# An antibody Fv against a dinitrogenase cofactor biosynthesis domain

The target is a dinitrogenase iron-molybdenum cofactor biosynthesis domain-containing protein from the TACK group.

Target sequence: MKYLIPLQENSGITSRISFHFGRSPYYAIVTHDQSADKIEMEIRSISSISHGELCGAGDLVEKAGVDAVIVKGIGPKAIQILRERGVKIYMTSSESLNQVIEEIKTGKLRSAGGDVLCR

Starting Fv: VH: QVQLQQSGAELARPGASVKLSCKASGYTFANYYMSWVKQRTGQGLEWIGENLPLLGETYHNEKFRGKATLTADKSSSTAYVQLSSLTSEDSAVYFCARYSIDKGLGYWGQGTLVTVSA VL: DVLMTQTPLSLPVSLGDQASISCRSSQSLLDSEGNNKLEWYLQKPGQSPKLLIYKASNRESGVPDRFSGSGSGTDFTLKISRVEAEDLGVYYCFQDLQRPFTFGGGTKLEIK

Structure prediction before any mutation:
Amino acid sequence: MKYLIPLQENSGITSRISFHFGRSPYYAIVTHDQSADKIEMEIRSISSISHGELCGAGDLVEKAGVDAVIVKGIGPKAIQILRERGVKIYMTSSESLNQVIEEIKTGKLRSAGGDVLCR
Amino acid sequence: QVQLQQSGAELARPGASVKLSCKASGYTFANYYMSWVKQRTGQGLEWIGENLPLLGETYHNEKFRGKATLTADKSSSTAYVQLSSLTSEDSAVYFCARYSIDKGLGYWGQGTLVTVSA
Amino acid sequence: DVLMTQTPLSLPVSLGDQASISCRSSQSLLDSEGNNKLEWYLQKPGQSPKLLIYKASNRESGVPDRFSGSGSGTDFTLKISRVEAEDLGVYYCFQDLQRPFTFGGGTKLEIK
Repeated sequence: MKYLIPLQENSGITSRISFHFGRSPYYAIVTHDQSADKIEMEIRSISSISHGELCGAGDLVEKAGVDAVIVKGIGPKAIQILRERGVKIYMTSSESLNQVIEEIKTGKLRSAGGDVLCR
Repeated sequence: QVQLQQSGAELARPGASVKLSCKASGYTFANYYMSWVKQRTGQGLEWIGENLPLLGETYHNEKFRGKATLTADKSSSTAYVQLSSLTSEDSAVYFCARYSIDKGLGYWGQGTLVTVSA
Repeated sequence: DVLMTQTPLSLPVSLGDQASISCRSSQSLLDSEGNNKLEWYLQKPGQSPKLLIYKASNRESGVPDRFSGSGSGTDFTLKISRVEAEDLGVYYCFQDLQRPFTFGGGTKLEIK
């Protein structure tokens, strides 16, 4: 399963998680092989993903080629768009990418319910 | 291009230890598992274990627990296997191979021959 | 541990023949995403193993199209449509579904 995680910077696994899903300068793409308990990770700039043009949350996840997003916050429009595309949405309170990777590995991800967080 | 350059042949006595190296280039070393594989002369392949430098994670085949210790040095992009308490059963060629979730063991080192003799 | 059984142990063929190598696992190699976690390798004499096929049926870059992998779950086959002299060596299947990862015992392809 491939996850997209918005980041404030590219400092490897110590990168801080961004609250701004669609407006983050960097994103981690984390691949998890649950059967073998393996993790692979890549950090990409938003311009690398979008090739300079981005038309909202759905376009971002499609161009990133991911199955899910892991976010600190996400707006109701983005939630609806991602759900319509079958993209899973997980919430995190973690501050750093290495903490999010640990949540993935241990299966402690929380699905976004019907609740909306807007900041 | 991905390259894995292994250290030279080892000649050791029973009871000794040897440390084999695998220097990687052409990719982000920390982001991929490095596997080690044993092959005795004229015999098949055995998976020893793997190390992911990014997270400092090591996994061993139970058969090699206590025999093989896997480490990595991110600053030199080098993976290591240390073989301890050597016996004649440890005489083999040892390969490093880079693993990826998408393709398995896609890139292999040239192998290091270890000979244990009295 | 997942046991990987290859047959035959030795496969003598004439140049130009089709060759078929079987690999059977003691449990299904399908992961939760529907991928078969099985690879095929060729080790030529005096060389390191080389990846031929990944996820049961995908050819690695640079592998000739006379090589094909098929099968799912527990039964897998590697076929060579027209054996060439450069195909000599030992073929191994490998499972990476779960640790410890395991190889099959090998199949030696020999020109008769």

The site centres on the target strand from D37 to E42 and the adjoining loop residues S35 and A36. Around them lie M1, I13, T31, D33, D67 and the helical residues I101 and K105. Numbering is sequential along each chain, and antibody residues are marked VH or VL.

All structures and outcomes here are model predictions, with no experiment behind them. Each design modifies the working design, meaning the best so far, which begins as the starting Fv.

## The rim of the site and CDR-L1

The first design combines VH Y32E, VH E57D, VL L97V and VL F101W; predicted affinity falls far below the working design. No reliable pose emerges. Originally, VH Y32 rests on target E40, VH E57 pairs with target K105, and VL L97 and F101 flank target A36. Placing an acid near E40 may be unfavorable, but the substitutions cannot be judged separately. None is kept.

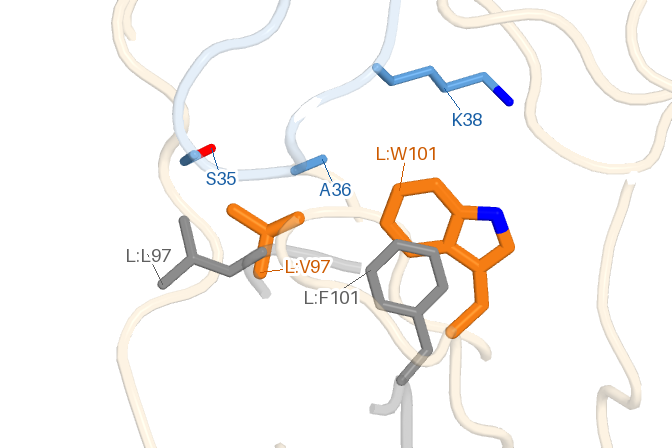
VL F101W and L97V beside target S35, A36 and K38, with old side chains gray, new ones orange and target residues blue. These views use one predicted model apiece and draw its polar contacts as dashes; the text follows the consensus of the predictions, so the two can differ.

Versus the working design, VL E33K is predicted to bind better. This CDR-L1 glutamate packs against target M1 and hydrogen-bonds to its backbone, but sits close to the acidic target D67. Lysine gives up M1 and forms a salt bridge with D67, while VL L97 gains a backbone hydrogen bond to target S35. Turning repulsion into attraction probably explains the gain. VL K33 enters the working design.

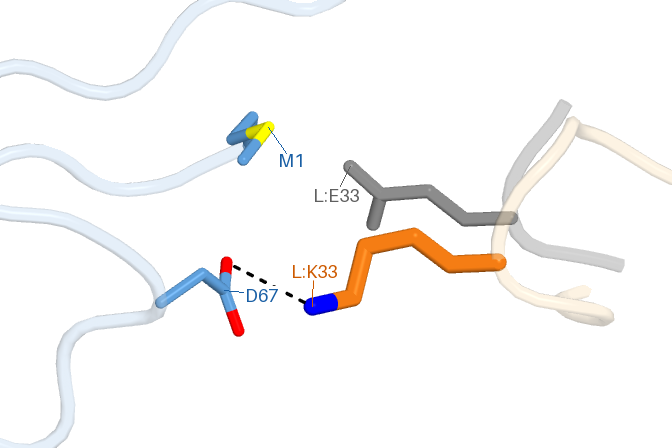
VL E33K with target M1 and D67.

## The heavy-chain loops at target I39

For VH L55I, the predicted binding outlook is neutral. The CDR-H2 leucine only grazes target I39 and I101 in this model, whereas isoleucine leans on target K105. VL R99 also loses its hydrogen bond to the target A36 backbone. The exchange brings no evident benefit, and leucine stays.

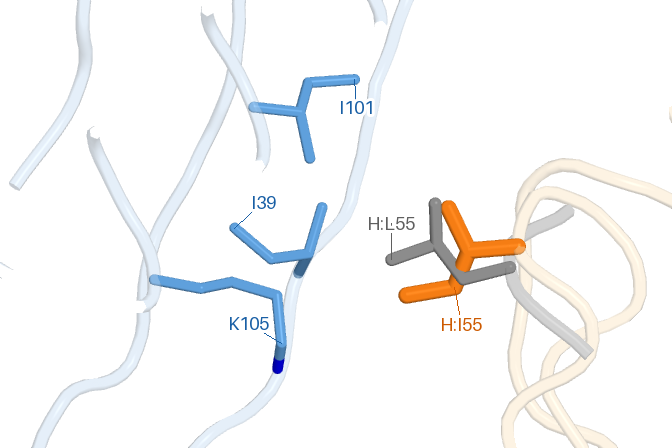
VH L55I with target I39, I101 and K105.

With VH I101V, predicted affinity decreases relative to the working design. The CDR-H3 isoleucine packs across target T31, D33, K38, I39 and E40, and its backbone hydrogen-bonds to E40. Valine keeps that bond but, being a carbon shorter, no longer packs against K38 or I39. It probably underfills the space, so isoleucine is retained.

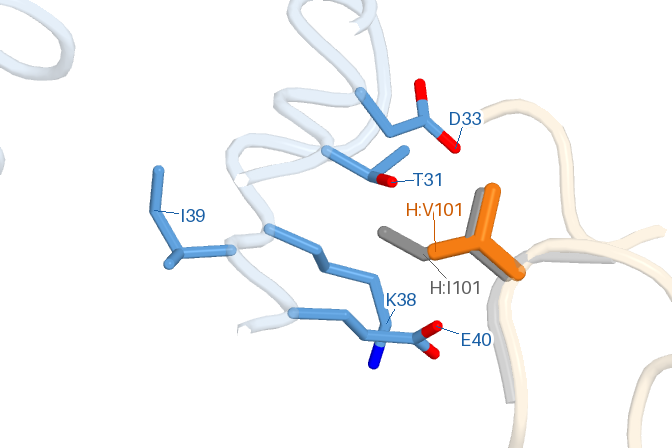
VH I101V with target T31, D33, K38, I39 and E40.

## The light-chain loops at target S35 and D67

Against the working design, VL L97G is expected to bind about equally well. In CDR-L3, leucine packs on target S35 and makes backbone hydrogen bonds with S35 and A36. Glycine merely brushes both, suggesting that these contacts are dispensable or that their loss is offset. It is not adopted.

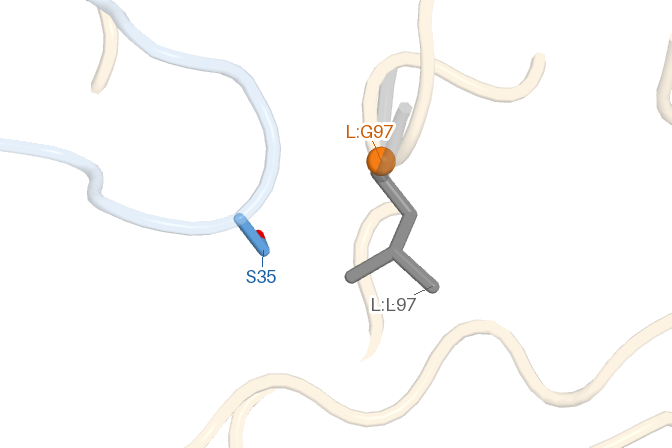
VL L97G with target S35.

VL K33R has a neutral predicted outlook. Arginine preserves the salt bridge with target D67, although VL L97 loses its backbone bond to target S35. Positive charge appears to matter more here than the shape of the group carrying it. Lysine stays.

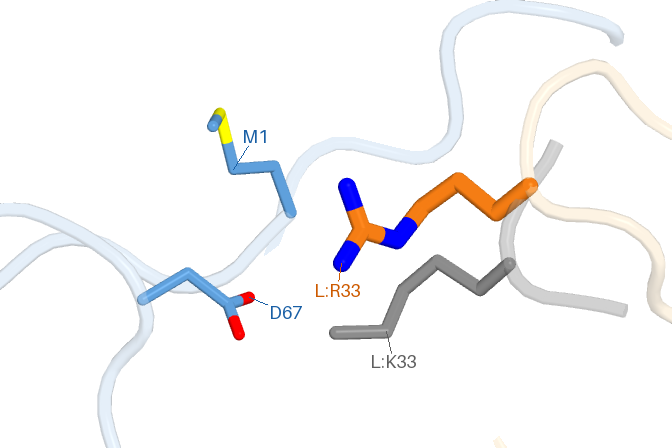
VL K33R with target M1 and D67.

The VL L97Y variant shows increased predicted affinity over the working design. Tyrosine makes the same contacts with target S35 and A36 as leucine, so these do not explain the gain. Nearby, VL R99 acquires a salt bridge with target D37, which hints at an indirect effect on the loop. VL Y97 is carried forward.

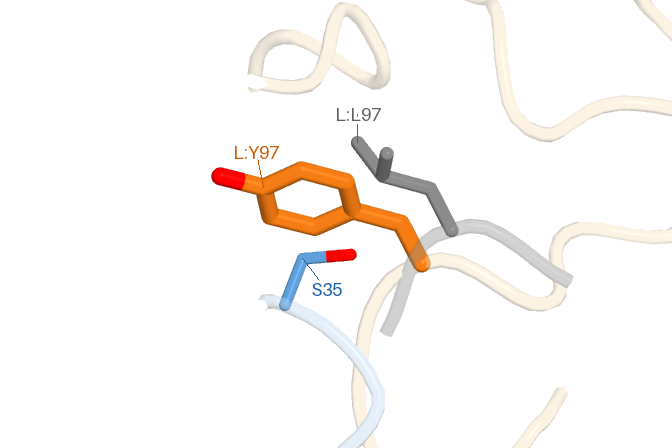
VL L97Y with target S35.

## Along the target strand

Compared with the working design, VH L52S is predicted to bind about as well. This CDR-H2 leucine has only a glancing contact with target I39, and serine has no persistent contact. VH I101 also stops packing on I39, apparently at little cost. The working design is unchanged.

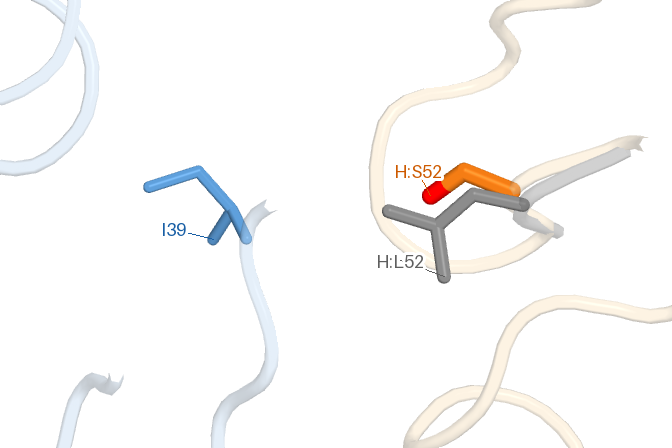
VH L52S with target I39.

For VH Y32W, VH L54F, VH I101L and VL Y97M together, the predicted outlook is negative. The new aromatics keep the old partners: target E40 for VH W32, and target I13 and M41 for VH F54. However, VH L101 loses target I39, and VL M97 loses the backbone bond with target A36. The hydrogen bond from VH N31 to target M41 and the VL R99 salt bridge also disappear, as does a repulsion between VL D31 and target D33. No single cause can be isolated, and the set is dropped.

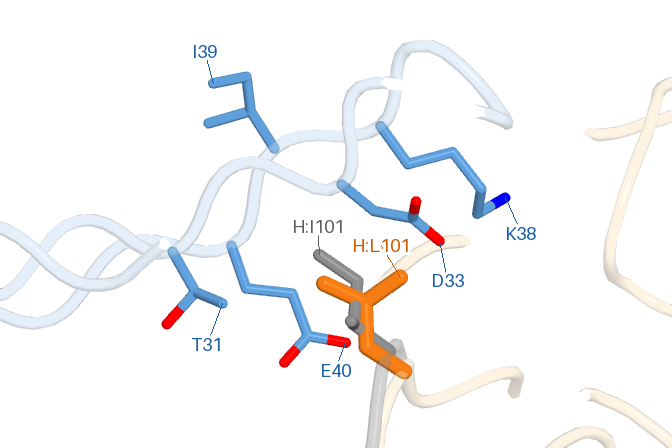
VH I101L with target T31, D33, K38, I39 and E40.

With VH N31W, predicted affinity drops sharply. The CDR-H1 asparagine hydrogen-bonds to the target M41 backbone, whereas tryptophan packs on target M41 and I43. Farther away, VH Y33 gains target E40 and VH D102 pairs with target K2, but VH L55 leaves target I39, and VL R99 loses its A36 hydrogen bond and D37 salt bridge. Such scattered changes suggest that the bulky ring shifts the whole Fv. Asparagine stays.

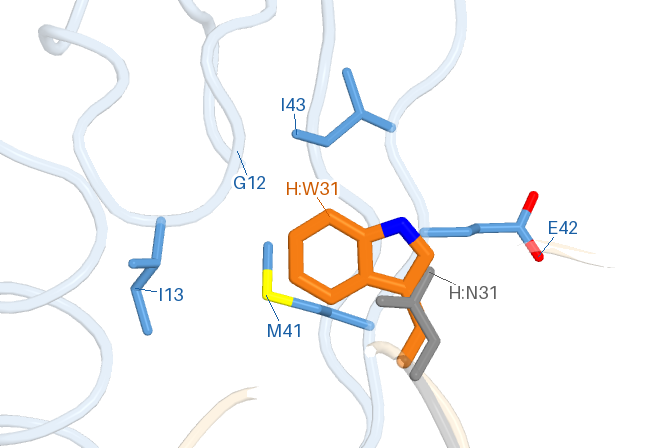
VH N31W with target G12, I13, M41, E42 and I43.

## CDR-H3 and the surroundings of target K38

Versus the working design, the combination of VH L52S, VH Y99H, VH D102E and VL Y97L is predicted to bind better. VH Y99 packs on target K38, while histidine only skims K38 and E40. Neither VH S52 nor VH E102 holds a steady contact, and VL L97 lacks tyrosine's backbone bond to target S35. The VH N31 hydrogen bond, VH I101 packing on target I39 and the VL R99 salt bridge are lost too. The contacts do not account for the improvement, and no substitution can take individual credit. All are carried forward.

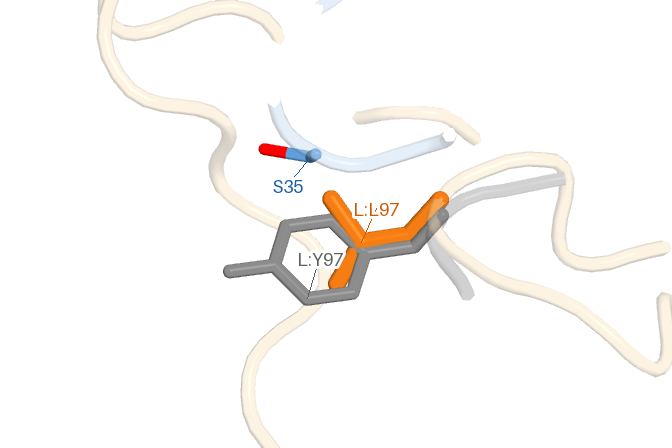
VL Y97L with target S35.

For VH Y33K, VH H99N, VH I101R and VL L97I together, the predicted outlook is strongly negative. The model cannot place this Fv with confidence. In the working design, VH Y33 packs on target K38 and hydrogen-bonds to the target I39 backbone, with VH I101 also against K38. Positive charges at both positions could repel that lysine, though this is not tested separately. The set is discarded.

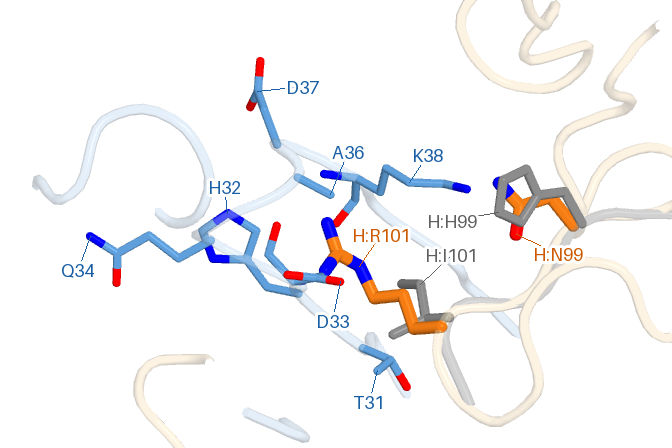
VH I101R and H99N, laid onto the earlier design's pose, with target T31, H32, D33, Q34, A36, D37 and K38.

The VH E50H variant roughly matches the working design in predicted affinity. Glutamate forms a salt bridge with target K38, while histidine packs against it. VH N31 and VL L97 regain their hydrogen bonds to target M41 and S35, and VL R99 trades its hydrogen bonds for packing on target D37. Gains and losses may cancel, and glutamate stays.

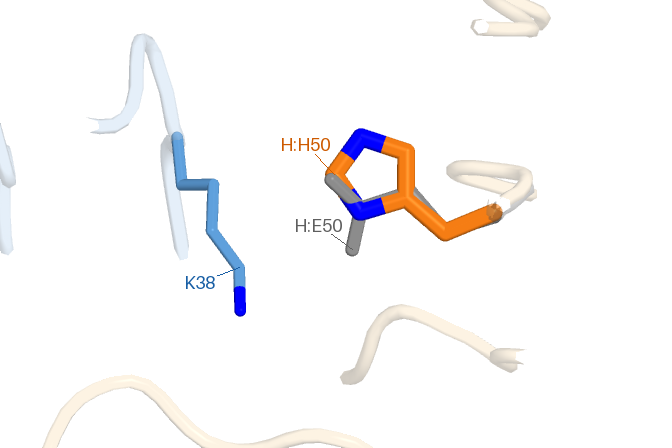
VH E50H with target K38.

Relative to the working design, VH L55M, VH E57R, VL D96Y and VL R99T together are predicted to bind far worse. VH M55 adds target I101 to its I39 contact, and VH R57 abandons target K105 for a salt bridge with target D37. VL position 96 remains peripheral, while VL T99 loses arginine's hydrogen bonds to the target A36 and D37 backbone. Removing these polar anchors may outweigh the contacts gained, but the cause is unresolved. None is kept.

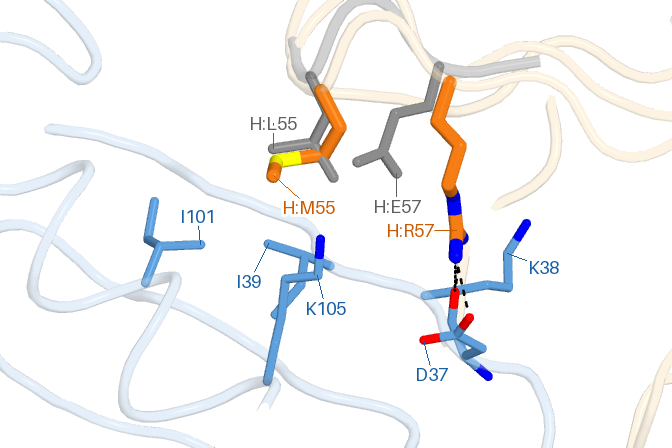
VH L55M and E57R with target D37, K38, I39, I101 and K105.

For VH I101F, the predicted outlook is strongly negative. Phenylalanine keeps isoleucine's contacts and adds target I39, and VH H99 gains a hydrogen bond to target K38. Meanwhile, VL R99 loses its bond to the target D37 backbone and comes close to the like-charged K38. The ring's own contacts do not explain the drop; its bulk may strain the fit. Isoleucine stays.

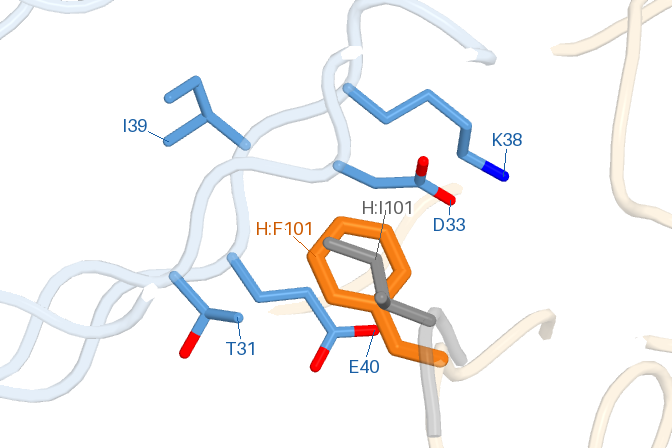
VH I101F with target T31, D33, K38, I39 and E40.

## The whole interface

The best design carries VH L52S, Y99H and D102E with VL E33K. It has a confidently modelled interface and is predicted to bind far better than the starting Fv.

Final Fv: VH: QVQLQQSGAELARPGASVKLSCKASGYTFANYYMSWVKQRTGQGLEWIGENSPLLGETYHNEKFRGKATLTADKSSSTAYVQLSSLTSEDSAVYFCARHSIEKGLGYWGQGTLVTVSA VL: DVLMTQTPLSLPVSLGDQASISCRSSQSLLDSKGNNKLEWYLQKPGQSPKLLIYKASNRESGVPDRFSGSGSGTDFTLKISRVEAEDLGVYYCFQDLQRPFTFGGGTKLEIK

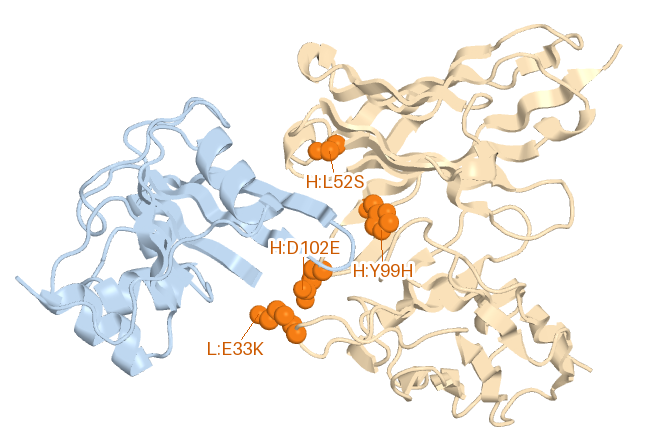
The final complex, with the target pale blue, the Fv pale orange and side chains that differ from the start as orange spheres.

The predictions favor a medium-sized aliphatic side chain at VH 101, where isoleucine outperforms both valine and phenylalanine. They also favor lysine or arginine at VL 33, facing target D67.

The modelled interface further rests on VH Y32 and Y33 along the target strand, VH L54 and L55 against hydrophobic residues, and VL R99 and F101 around target A36. Salt bridges join VH E57 to target K105 and VL K37 to target D33. None of these preferences is established by a lone substitution, and VH 55 also accepts isoleucine. VH 50 tolerates histidine, VH 52 serine, and VL 97 a wide range of sizes.

The predictions argue against an acid facing target D67, tryptophan at VH 31 and phenylalanine at VH 101. More tentatively, they discourage positive charge crowding target K38.